# Substitutions in a minibinder against ribosomal protein uS17

The target is the small ribosomal subunit protein uS17 from Mycoplasma pneumoniae.

Target sequence: MKRNQRKVLIGIVKSTKNAKTATVQVESRFKHPLYHKSVVRHKKYQAHNEGEVLAKDGDKVQIVETRPLSATKRFRIAKIIERAK

Starting binder sequence: GLIYKILLESGRMYEMSEEKADRVIERLKKVDNVEIKQDKEKPHIYIIFASNVDDDEEEEAQAEIISIVEEVLQ

None of these binders has been made or assayed; all structures and effects on binding are predictions.

## 1. Positions 12, 23, 52 and 61

The first variant changes the binder from R to K at positions 12 and 23, N to A at position 52 and A to L at position 61. It is about level by the score, so the starting design remains the parent sequence. Alanine cannot reproduce the side-chain hydrogen bond from binder N52 to target Q25, but the variant's placement is too uncertain to interpret.

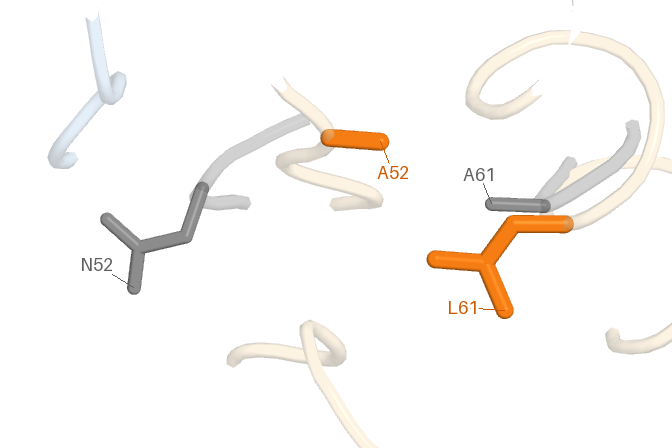
N to A at position 52 and A to L at position 61, with the parent overlaid on the new pose; old side chains are gray, new ones orange and target residues blue, though none is near enough to appear here. Throughout, dashed lines are the polar contacts of just the one model drawn; the description keeps to bonds found in a majority of the models.

## 2. Positions 7, 9 and 12

Changing L to F at position 7, E to Q at position 9 and R to S at position 12 is expected to reduce affinity. In the parent sequence, L7 rests against target H32 and Y35, and E9 forms a salt bridge with target R41. Neutralizing E9 may contribute, although no reliable binding geometry emerges.

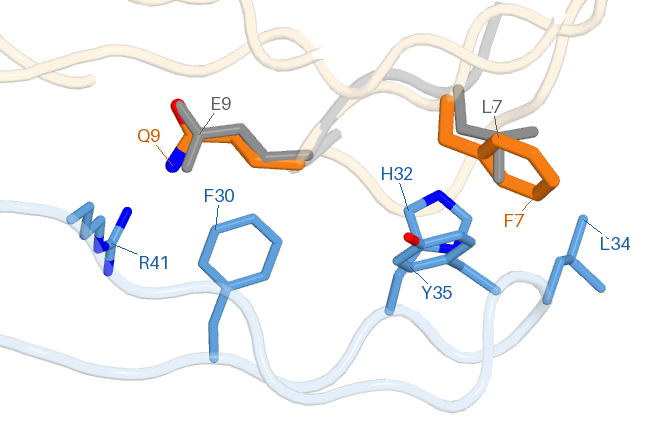
L to F at position 7 and E to Q at position 9, with target F30, H32, L34, Y35 and R41.

## 3. Positions 11, 12, 35 and 49

This variant combines G to A at position 11, R to E at position 12, E to Y at position 35 and F to L at position 49. It is inferior by the score, and its docking is uncertain. Binder F49 normally covers target F30, V39 and R41, a surface that the smaller leucine may fill less well.

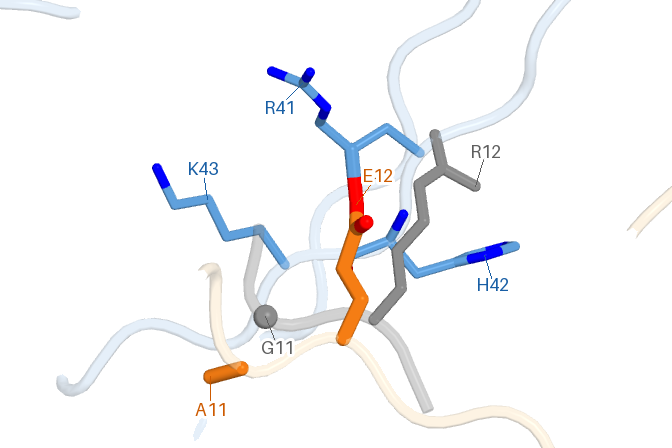
R to E at position 12 and G to A at position 11, parent overlaid, with target R41, H42 and K43.

## 4. Positions 8, 35 and 53

Together, L to T at position 8, E to V at position 35 and V to Q at position 53 are expected to reduce affinity. Binder L8 originally bonds to target H32 through its backbone, while V53 only grazes target residues 42 to 44. With no dependable model of the new complex, the cause is unclear.

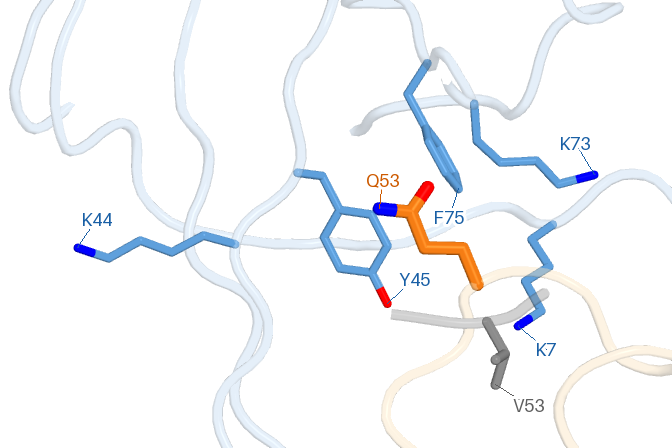
V to Q at position 53, parent overlaid, with target K7, K44, Y45, K73 and F75.

## 5. Positions 44, 51, 52 and 61

The substitutions are H to N at position 44, S to T at position 51, N to D at position 52 and A to V at position 61. The variant is superior by the score and becomes the parent sequence.

Binder T51 gains a hydrogen bond to the backbone of target H42, which serine only brushed. Binder D52 keeps the bonds to target Q25 and H42 and adds packing against target K44, whose positive charge should suit aspartate. The other two positions make no lasting contact, so this loop is the likelier source of the gain.

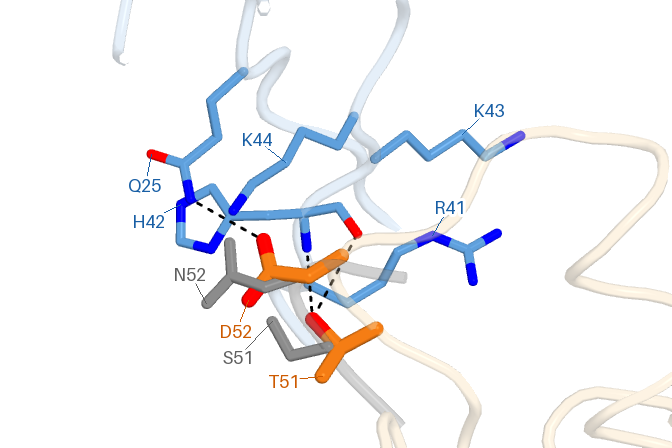
N to D at position 52 and S to T at position 51, with target Q25, R41, H42, K43 and K44.

## 6. Positions 12, 54 and 55

Changing R to K at position 12, D to L at position 54 and D to I at position 55 is expected to enhance affinity, and all three are carried forward.

Binder K12 keeps the backbone bond to target H32. Binder L54 lies against target K44 and Q46, and I55 against target K43 and Y45, while the backbone bond to target K44 moves from position 54 to 55. Salt bridges to target K7 and K43 and a hydrogen bond to target Y45 are lost. Nonpolar packing on the lysine stems and tyrosine ring may outweigh them.

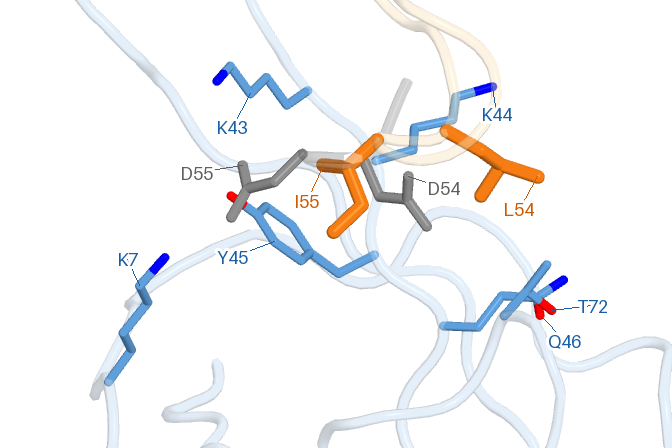
D to I at position 55 and D to L at position 54, with target K7, K43, K44, Y45 and Q46.

## 7. Positions 41, 45 and 54

With E to Y at position 41, I to V at position 45 and L to M at position 54, predicted affinity hardly changes, and the parent sequence stays. Binder M54 meets target K44 and Q46 as leucine does, suggesting that either nonpolar chain serves. The shorter V45 loses target Y35, perhaps offset by new contacts from binder L7 and D39 to target L34 and H36, respectively.

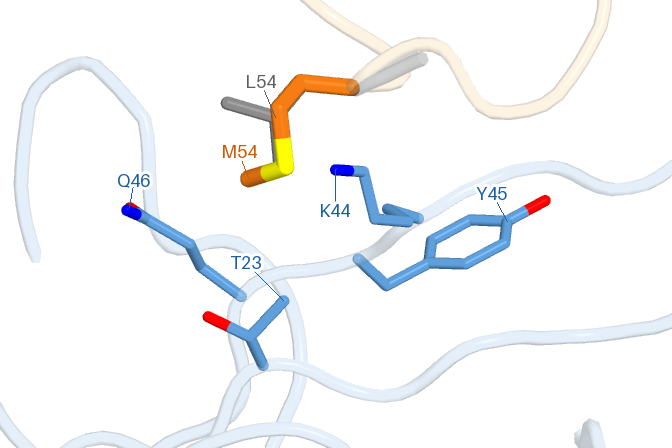
L to M at position 54, with target T23, K44, Y45 and Q46.

## 8. Positions 12, 37, 50 and 52

This variant carries K to F at position 12, K to Q at position 37, A to D at position 50 and D to Y at position 52. It is far inferior by the score and cannot be placed reliably. Binder D52 ordinarily engages target Q25, H42 and K44. Tyrosine removes the charge that pairs with the lysine and may be too bulky there.

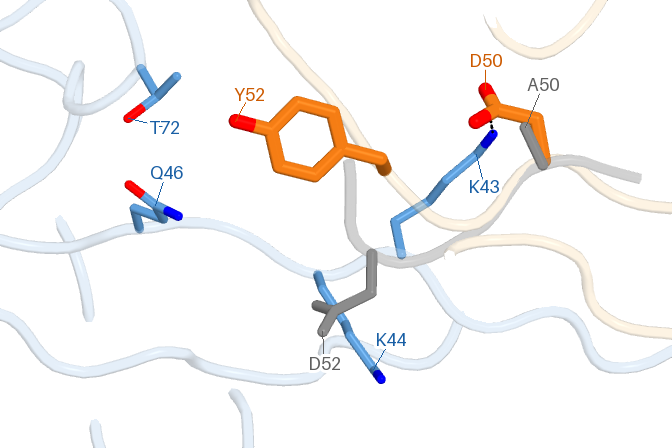
D to Y at position 52 and A to D at position 50, parent overlaid, with target K43, K44, Q46 and T72.

## 9. Positions 8, 13, 51 and 56

Next come L to S at position 8, M to Y at position 13, T to D at position 51 and D to Q at position 56. The variant is comparable by the score and is not kept. Positions 8, 13 and 56 retain their respective contacts with target H32, L34 and T72. Binder D51 adds packing on target R41 and further hydrogen bonding to target H42, but binder E58 stops packing against target K43.

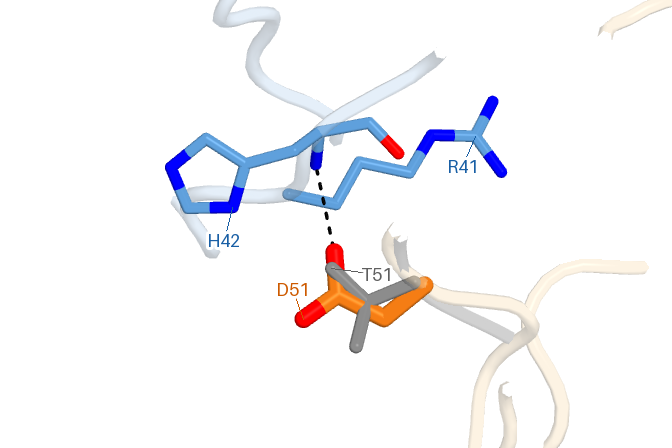
T to D at position 51, with target R41 and H42.

## 10. Positions 8, 9, 12 and 13

Combining L to Q at position 8, E to M at position 9, K to Y at position 12 and M to K at position 13 is expected to reduce affinity greatly. In the parent sequence, these residues hold target F30, H32, L34 and R41. Removing the acid beside the arginine and placing a charge beside the leucine could both hurt, though the new arrangement is unresolved.

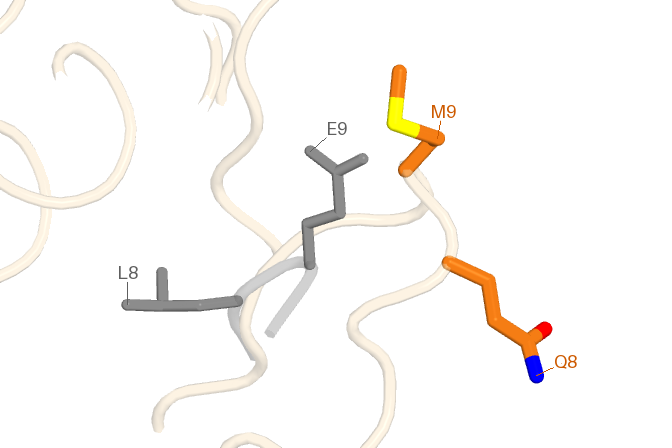
E to M at position 9 and L to Q at position 8, parent overlaid, with no target residue in range.

## 11. Positions 7, 50, 51 and 58

The substitutions are L to T at position 7, A to Y at position 50, T to Q at position 51 and E to Y at position 58. By the score, the variant is far inferior, and it yields no trustworthy complex. Threonine offers target H32 and Y35 less nonpolar surface, and tyrosine cannot replace the salt bridges from binder E58 to target R41 and K43. Either loss might contribute.

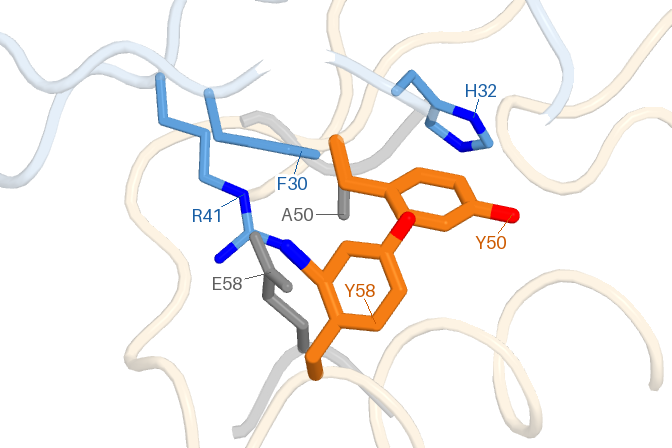
E to Y at position 58 and A to Y at position 50, parent overlaid, with target F30, H32 and R41.

## 12. Positions 12, 13, 55 and 60

Changing K to R at position 12, M to K at position 13, I to D at position 55 and E to R at position 60 leaves expected affinity about the same, so the parent sequence stands. Binder D55 trades packing and a backbone bond for a salt bridge with target K43. Binder K13 scarcely reaches target L34, and positions 11 and 12 lose their bonds to target H32. New packing, including binder L54 on target Y45, may compensate.

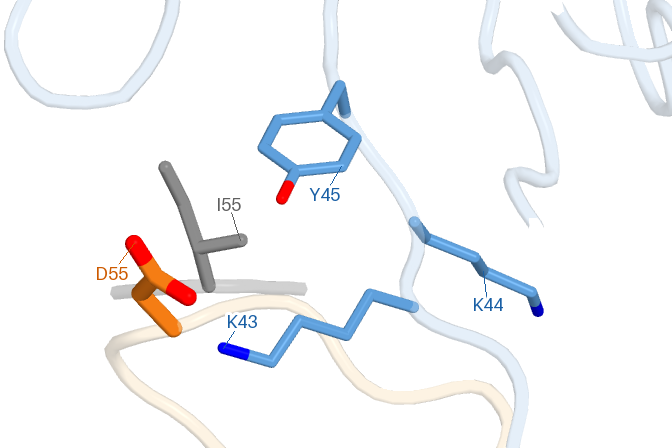
I to D at position 55, with target K43, K44 and Y45.

## 13. Positions 12, 51 and 54

A variant with K to R at position 12, T to D at position 51 and L to D at position 54 is inferior by the score. Binder D54 loses target Q46, and neighboring I55 loses its hold on target K43, K44 and Y45, although binder E57 gains a salt bridge to target K44. The first two substitutions also occur in the neutral variants 12 and 9, respectively, which points to position 54 without isolating it.

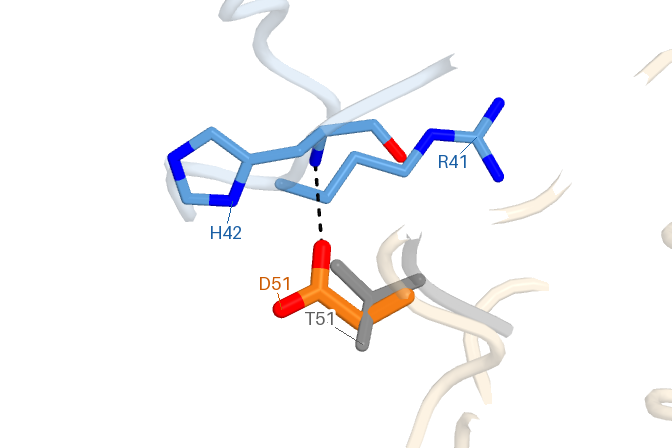
T to D at position 51, with target R41 and H42.

## 14. Positions 53, 54, 55 and 71

Here V to D at position 53, L to D at position 54 and I to D at position 55 accompany E to K at position 71. The set is expected to reduce affinity sharply, and the binder's position becomes uncertain. In the parent sequence, residues 53 to 55 lie along target residues 43 to 46. A run of aspartates removes nonpolar surface and may distort this already acidic segment through repulsion.

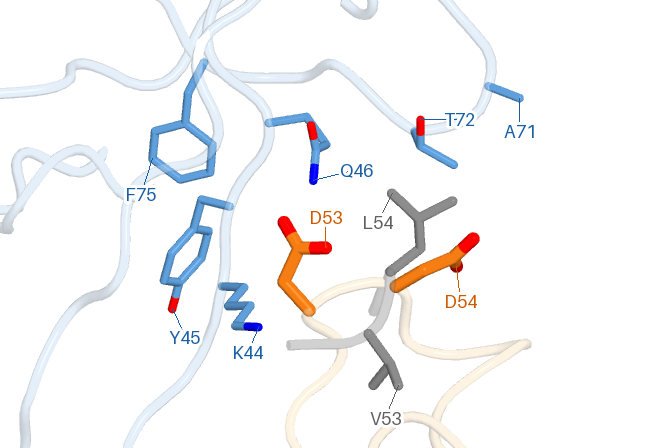
V to D at position 53 and L to D at position 54, parent overlaid, with target K44, Y45, Q46 and T72.

## 15. Positions 12, 47 and 51

With K to H at position 12, I to L at position 47 and T to E at position 51, the variant is slightly superior by the score and becomes the parent sequence.

Binder H12 preserves the backbone bond to target H32, and binder L47 reaches target V39 as well as F30 and Y35. Binder E51 lies against target R41 and H42, hydrogen bonding to both the histidine's backbone and its side chain. Binder E58 lets go of target K43, which may limit the gain.

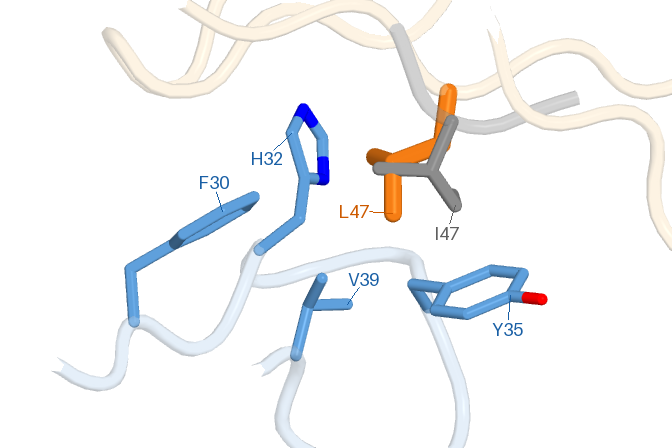
I to L at position 47, with target F30, H32, Y35 and V39.

## 16. Positions 13, 39, 55 and 58

Together, M to F at position 13, D to L at position 39, I to D at position 55 and E to D at position 58 are expected to reduce affinity. Target Y35 loses its hydrogen bond from binder position 39 and its packing with binder L7, I45 and L47. New polar contacts, including binder E41 with target Y35 and K37 and binder D55 with target K43, apparently fail to compensate.

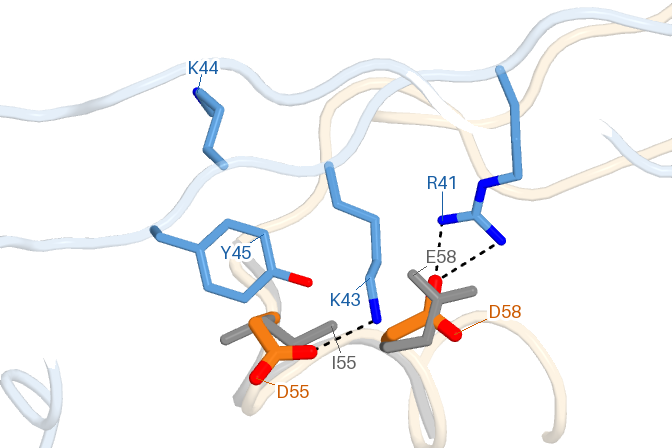
I to D at position 55 and E to D at position 58, with target R41, K43, K44 and Y45.

## 17. Positions 47, 52, 53 and 54

This variant has L to I at position 47, D to E at position 52, V to M at position 53 and L to D at position 54. It is far inferior by the score. The binder shifts: I47 loses target F30 and V39, E52 leaves target Q25, H42 and K44 for Q46, and D54 moves to target T72. Binder G11 and H12 also release target H32, suggesting that the disturbance spreads across the interface.

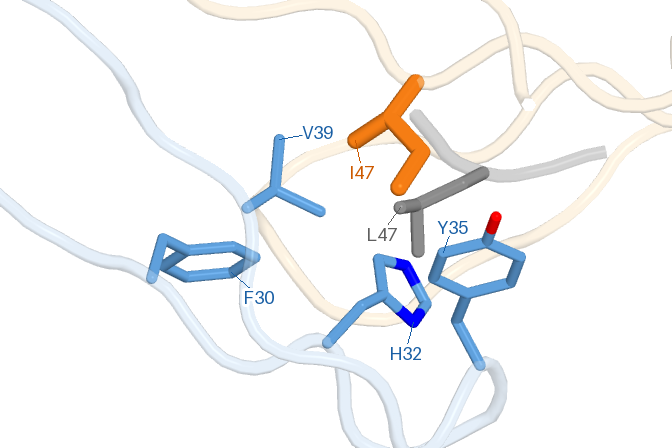
L to I at position 47, with target F30, H32, Y35 and V39.

## The resulting design

Variant 15 is the best overall and accumulates the substitutions of variants 5, 6 and 15. It is far superior to the starting design by the score, and its interface is predicted with moderate confidence.

Final sequence: GLIYKILLESGHMYEMSEEKADRVIERLKKVDNVEIKQDKEKPNIYLIFAEDVLIDEEEEVQAEIISIVEEVLQ

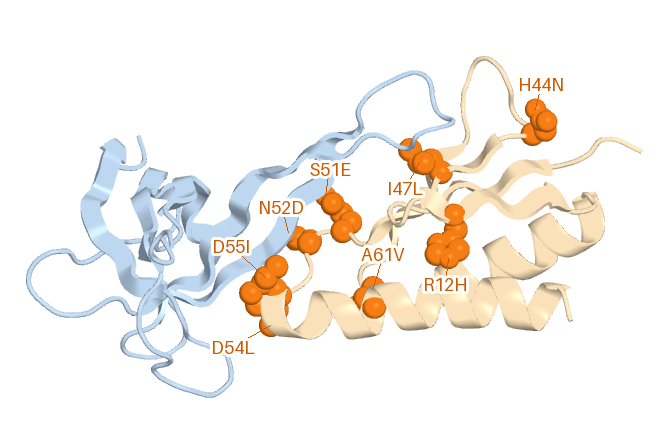
The final complex, with the target pale blue, the binder pale orange and side chains that differ from the start as orange spheres.

Because substitutions always come in groups, preferences at single positions are inferences. The predictions favor nonpolar binder residues L7, M13, I45, L47 and F49 over the target patch formed by F30, H32, L34, Y35 and V39, with binder D39 hydrogen bonding to target Y35. Position 12 bonds through its backbone and accepts R, K or H, whereas F and Y appear only in far inferior variants.

They also favor acids at particular binder sites: E9 and E58 beside target R41, E51 at target H42, and the short D52 between target Q25 and K44. Binder residues 50 to 55 make backbone bonds along the target strand, with a small residue at 50 and aliphatic side chains at 53, 54 and, less strictly, 55.

The predictions disfavor larger side chains at positions 50 and 52, loss of the acids at 9 and 58, and aspartate at 54. Although the target is rich in positive charge, the favored design pairs a few well-placed acids with nonpolar packing and backbone hydrogen bonds.